Researcher: Which surface does this minibinder cover on its target, the Rhodanobacteraceae MarR family regulator that represses the multidrug operon emrRAB?

Target: MSSLKPCVDALYEGVDSVAGRIPEMPRSEVLLVRLLMLTAGALLRDFESKLKPHGMNDSDFRTLMMLYCAEDGSATPGELCLLAEQKPTNMTRIANALAKRDFISRSHATHDRRQVLLRITAAGRRFVSKLLPPMFPPLVASFACFSPAERTTFERLLKKLALHIDSVDTDACP

Starting design: MDFIRRVLDRFKRKSHSDDREDLFLAILAGLFLIDEAIRSPGVSPGEIEELIRLFRRMVRRYEELQ

Modelled complex:
């Protein structure tokens, strides 16, 4: 069901049809933008599918990783919502899921008993440390269609584009 | 203490670590955290700069340990 071929075919058909009627339409740039967006979405969905056997979705994983990175392994739900752009109700769901698996614990902040504090547990830290390395081979496989030279060129061109976009401000006055 | 400040503190402490395996895991987790921070409207450009600076120190430390 997750085949991209029909989407890519439709993209080319649609862009080619428009280009035939509007010659000044930047065909190459439009195709590049749409291909990049389709590919990024596919890679994210693939990553999420690799988390599923571990009983985890992307938002749960990201929350656990944020806690892992903090000096004391802790954060309030509000801090996590702000960083991850999550709604309070979704953060409650995430916290419940992680706590049920003993990956986090709840307590009250030392100076404010009304403030809930979420903290990664030893079990949560072990889960993170064991999860990350096995996810590398599937990532390598995602790029196996490229020769080493093609992968190097692709990396270089992506970096060039990203840095160029970061510097572009000339179109602010159309 | 702001959450980003606590992350910066951890990165700084890890940049002095002698445990190569622990530092490797900190670097991997740090990549995920920085990606989240860059996309977040709640994190200032200055905070992102400091995250990157300390992340680079962790990487240099990792390379020194062989």
């Amino acid at each position: 069901m997750s085949s991209l071929k029909p989407c890519v075919d439709a993209l080319y058909e649609g862009v080619d049809s428009v280009a035939g009627r509007i010659p000044e339409m930047p065909r190459s740039e439009v195709l590049l933008v749409r291909l990049l967006m389709l590919t990024a979405g596919a890679l994210l969905r693939d990553f999420e599918s690799k988390l599923k056997p571990h009983g985890m979705n992307d938002s749960d994983f990201r929350t656990l990783m944020m806690l892992y990175c903090a000096e004391d392994g802790s954060a309030t739900p509000g801090e996590l919502c702000l960083l991850a752009e999550q709604k309070p109700t979704n953060m409650t769901r995430i916290a419940n899921a992680l706590a049920k698996r003993d990956f986090i614990s709840r307590s009250h902040a030392t100076h404010d008993r009304r403030q809930v504090l979420l903290r990664i547990t030893a079990a949560g830290r072990r889960f993170v440390s064991k999860l990350l390395p096995p996810m590398f081979p599937p990532l390598v496989a995602s790029f196996a269609c490229f020769s080493p030279a093609e992968r190097t060129t692709f990396e270089r061109l992506l970096k060039k584009l990203a840095l160029h976009i970061d510097s572009v401000d000339t179109d602010a006055c159309p | 203490m702001d959450f980003i400040r606590r992350v910066l503190d951890r990165f700084k402490r890890k940049s002095h670590s002698d445990d190569r395996e622990d530092l490797f895991l900190a670097i991997l987790a740090g990549l995920f955290l920085i990606d989240e921070a860059i996309r977040s409207p709640g994190v200032s450009p200055g905070e992102i700069e400091e995250l990157i600076r300390l992340f680079r120190r962790m990487v240099r430390r990792y390379e020194e340990l062989q």

Modeller: It covers a largely hydrophobic helical surface and the adjoining acidic loop around target E71 and D72. All structures and binding effects here are computed, not measured.

Researcher: What does the edit L33N do in the binder's second helix?

Modeller: Predicted affinity is far lower. L33 rests against target M66 and C69, whereas the variant cannot be placed reliably. A polar amide probably suits that greasy patch poorly.

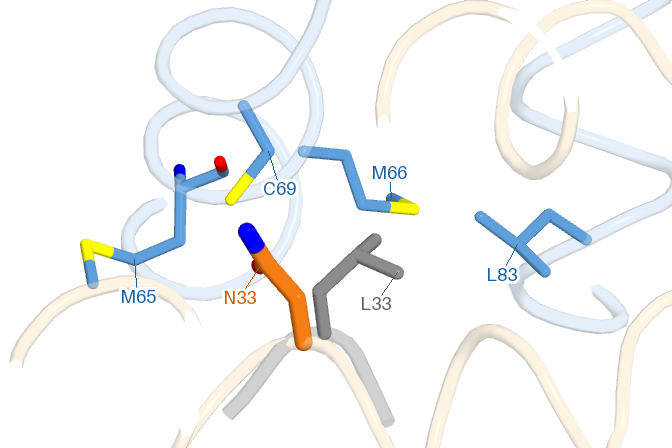
L33N overlaid on the earlier pose, with the old side chain gray, the new one orange and target residues, including M66 and C69, blue. Throughout, dashed lines are the polar contacts of just the one model drawn; a bond that most other predictions lack is treated as absent in the text.

Researcher: And E36R, along the same helix?

Modeller: It is expected to be a much weaker binder. E36 forms a salt bridge with target R62 and touches L83 and A84. Arginine leaves the docking uncertain, plausibly by repelling R62.

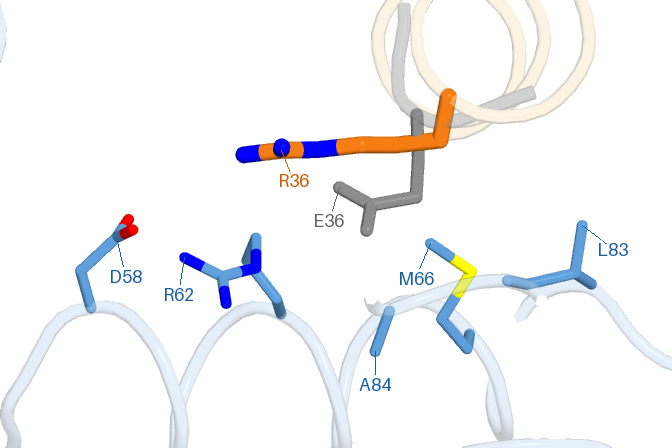
E36R near target R62, L83 and A84.

Researcher: What about F3R in the first helix?

Modeller: Predicted affinity is much lower. F3 nestles among target M66, A70, A75, E79 and L83. No dependable arrangement emerges with arginine, probably because burying charge there is costly.

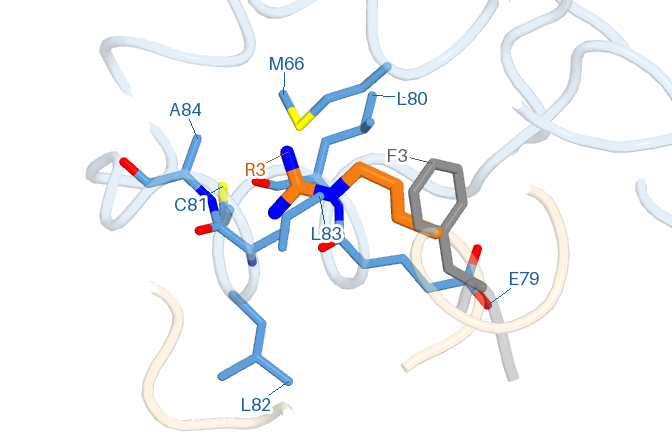
F3R on the earlier pose, near target M66, E79 and L83.

Researcher: R6A, one turn along?

Modeller: A far weaker binder is expected. R6 makes salt bridges with target D72 and E79 and hydrogen bonds to the backbone of E71 and S74. Alanine lacks that charge and reach, which may explain its uncertain placement.

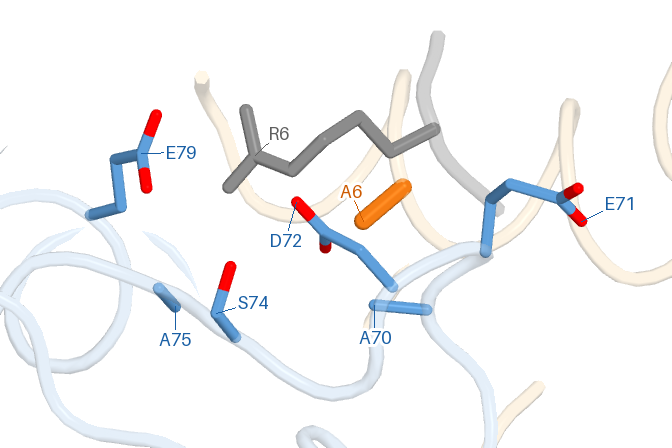
R6A on the earlier pose, near target D72, S74 and E79.

Researcher: How does E36F fare?

Modeller: Predicted affinity is lower, and the docking is unclear. Phenylalanine cannot pair with target R62, so both replacements suggest the acid matters.

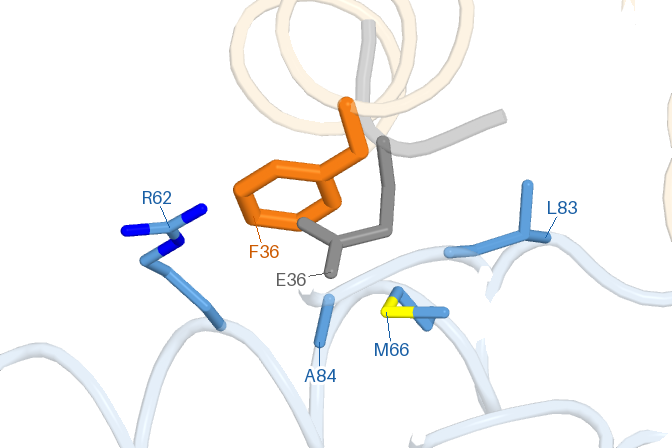
E36F beside target R62 and L83.

Researcher: And D2F, early in the first helix?

Modeller: It is expected to be a weaker binder. It removes a like charge near target E79, yet yields no trustworthy complex. The contacts don't explain this.

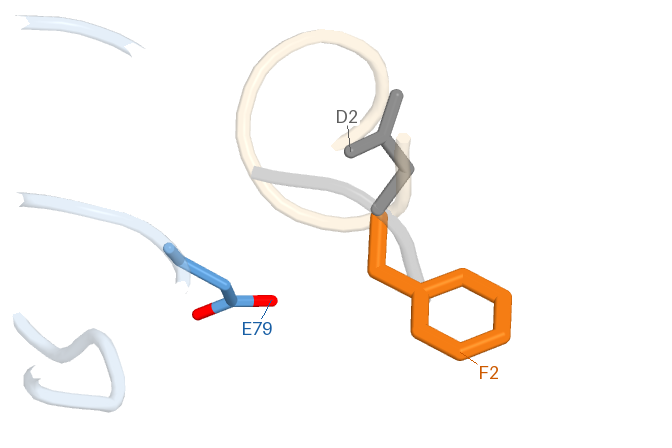
D2F beside target E79.

Researcher: M1S, at the binder's tip?

Modeller: Predicted affinity is lower, with the binding geometry unresolved. M1 only grazes target E79, so the cause is unclear.

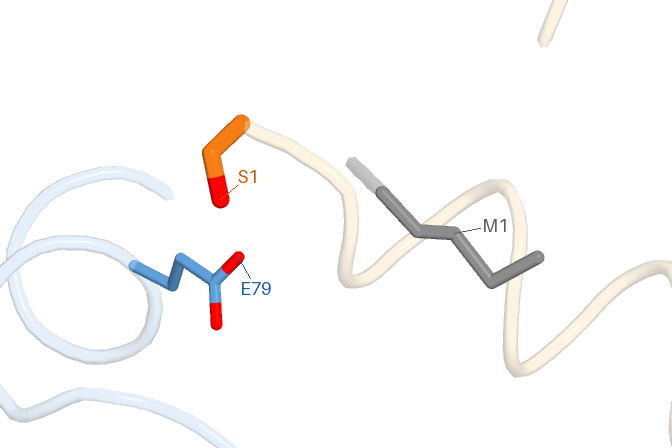
M1S on the earlier pose, near target E79.

Researcher: What about R13N in the first helix?

Modeller: Predicted affinity is about the same. A hydrogen bond replaces the salt bridge to target E71, apparently an adequate substitute, while binder F32 loses target L132. The starting design remains the best design so far.

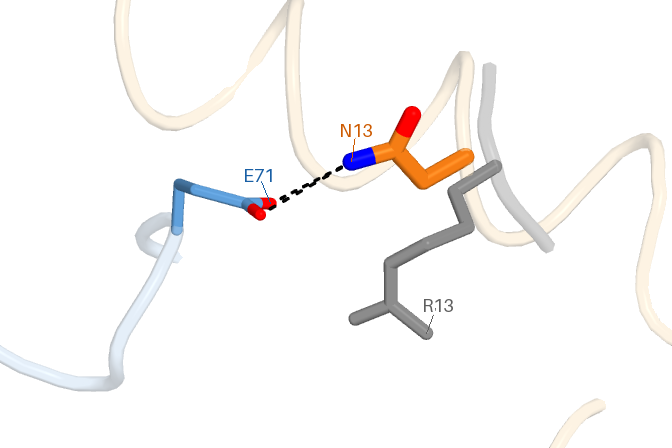
R13N beside target E71.

Researcher: And R10N, one turn earlier?

Modeller: Predicted affinity is higher, so this edit carries forward. The residue still lies against target C69, A70 and E71, but its hydrogen bond to the Y68 backbone moves to C69. Binder F24 also gains target F136. A shorter side chain may fit this loop more easily.

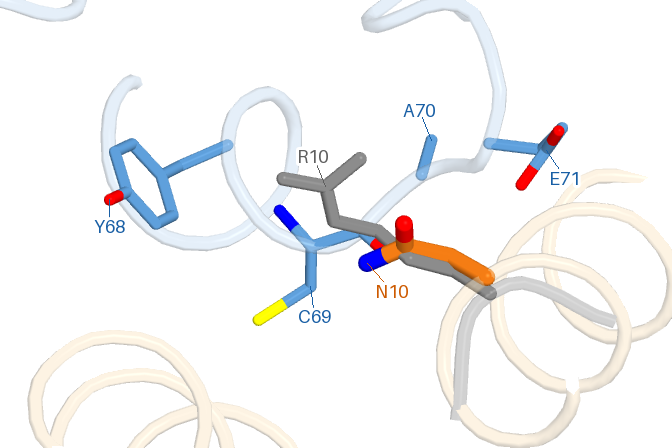
R10N with target Y68, C69, A70 and E71.

Researcher: What if N10A follows?

Modeller: Predicted affinity hardly changes, so N10 stays. Alanine keeps only a contact with target E71. Binder V7 gains target A70, while binder F24 and E36 lose target F136 and A84, respectively. The earlier gain may therefore owe more to removing arginine than to asparagine's hydrogen bonds.

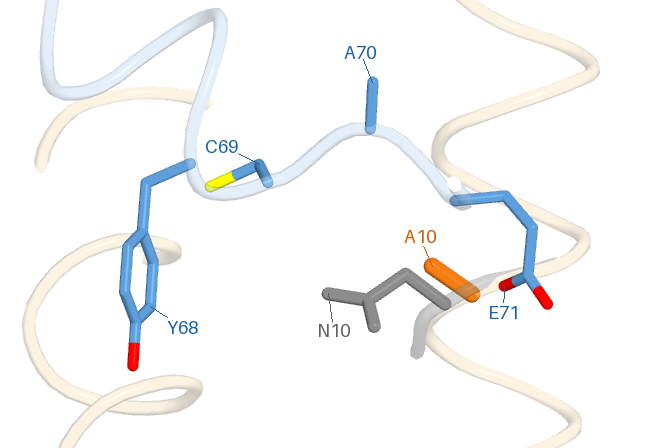
N10A with target C69, A70 and E71.

Researcher: How does R6Y do?

Modeller: It is expected to be a far weaker binder, with no settled position. Like alanine, tyrosine cannot form salt bridges with target D72 and E79, suggesting bulk is no substitute for positive charge.

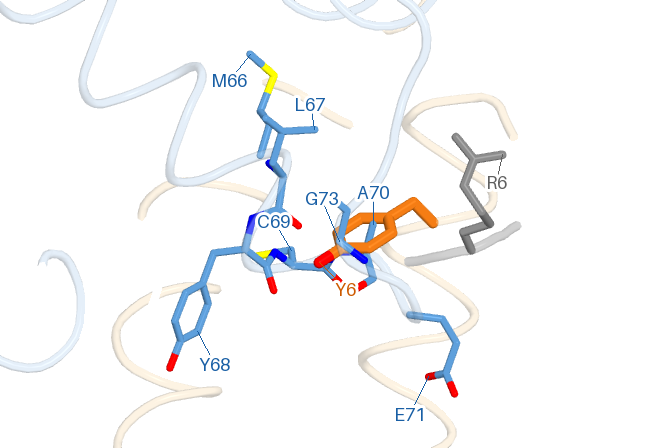
R6Y on the earlier pose, near target A70, E71 and G73.

Researcher: And F32I in the second helix?

Modeller: Predicted affinity is similar. Isoleucine keeps the contacts with target F61 and M65 and adds R62, so another hydrophobic side chain seems sufficient. Elsewhere, binder D22 gains a hydrogen bond to target Y68, but binder D9 approaches the like charge of target E71. F32 stays.

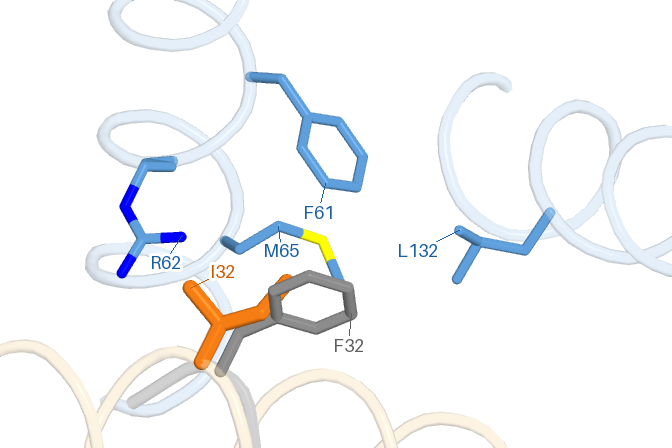
F32I among target F61, R62 and M65.

Researcher: What does the R13H trial show?

Modeller: Predicted affinity is essentially unchanged, and R13 stays. Histidine gives up the salt bridge and merely brushes target E71, again suggesting that pairing is dispensable.

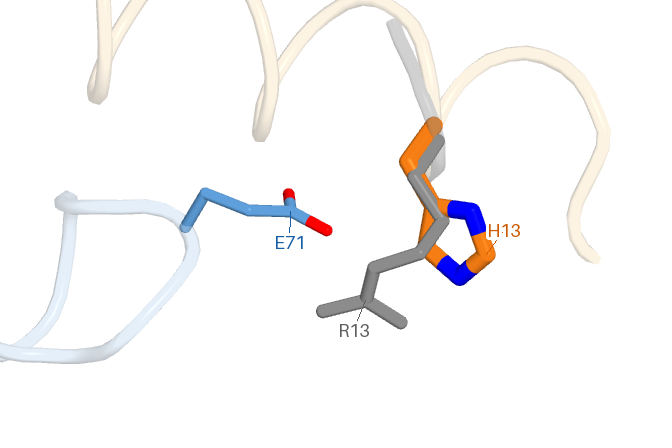
R13H beside target E71.

Researcher: And R6K?

Modeller: A stronger binder is expected, and K6 joins N10 in the best design so far. Lysine loses the salt bridge to target E79 but keeps the one to D72 and the backbone hydrogen bonds. It adds packing against target A70 and D72 and a hydrogen bond to S74, so the slimmer cation probably fits this loop more closely.

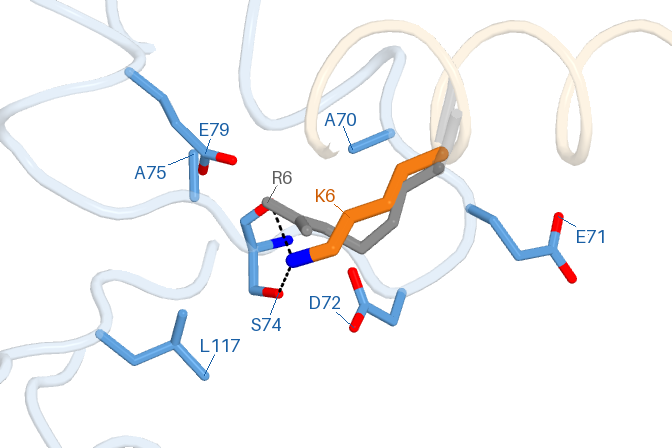
R6K with target A70, D72, S74 and E79.

Researcher: What about L33Y?

Modeller: Predicted affinity is far lower. Tyrosine keeps target C69 but trades M66 for L83, and binder S40 loses contacts with target L82 and L83. The ring may be too large here.

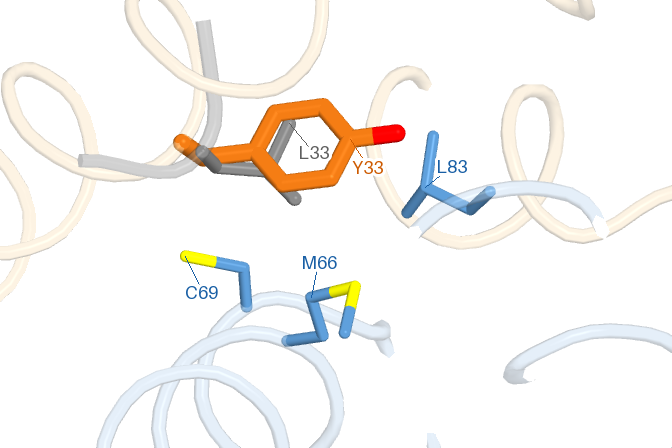
L33Y among target M66, C69 and L83.

Researcher: And L33E?

Modeller: This is expected to be a much weaker binder, with no reliable placement. Charge probably sits badly against target M66 and C69, where leucine offers a compact, nonpolar fit.

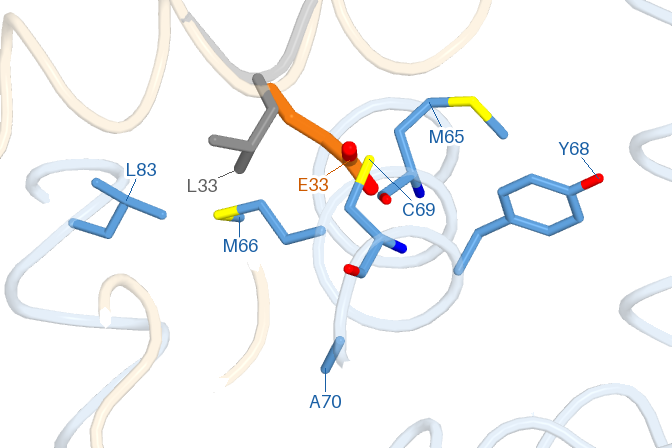
L33E on the earlier pose, near target M66 and C69.

Researcher: What does G42H do, in the loop after the second helix?

Modeller: Predicted affinity is higher, and the edit is kept. Glycine scarcely reaches target L82, whereas histidine lies against it. Binder F24 gains target P133, and binder L31 and F32 gain target F136, though binder F3 and S40 lose hydrogen bonding. The added packing may outweigh those losses.

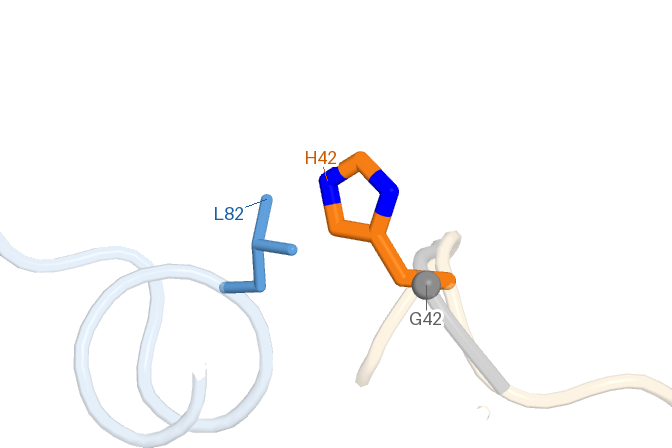
G42H beside target L82.

Researcher: Which design is best overall?

Modeller: R6K+R10N+G42H, which has far higher predicted affinity than the start and a confidently modelled interface.

Final design: MDFIRKVLDNFKRKSHSDDREDLFLAILAGLFLIDEAIRSPHVSPGEIEELIRLFRRMVRRYEELQ

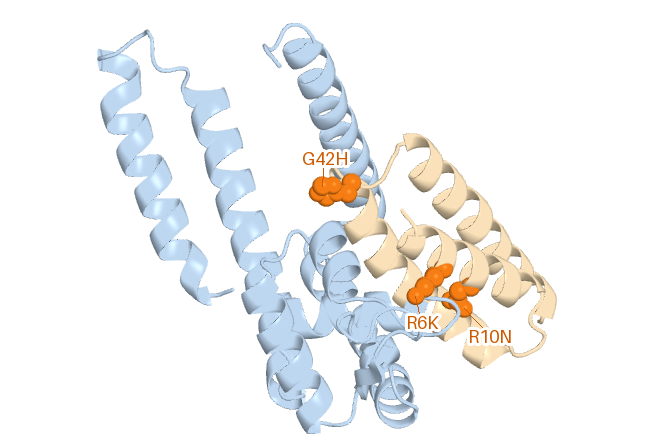
The final complex, with the target pale blue, the binder pale orange and the R6K+R10N+G42H side chains as orange spheres.

Researcher: What does this target want from a binder?

Modeller: The predictions favor hydrophobic anchors around target M66, namely phenylalanine at binder position 3 and leucine at 33. Beside them, position 32 accepts phenylalanine or isoleucine against target F61 and M65.

They also favor matched charges: a cation at binder position 6, preferably lysine, facing target D72, and glutamate at 36 facing target R62. Binder position 10 suits a short side chain, and 42 suits histidine against target L82, while 13 is tolerant.

They argue against arginine at binder position 3, against polar, charged or bulky replacements at 33, and against losing the charge at 6 or 36. They also disfavor M1S and D2F, for reasons the contacts leave open.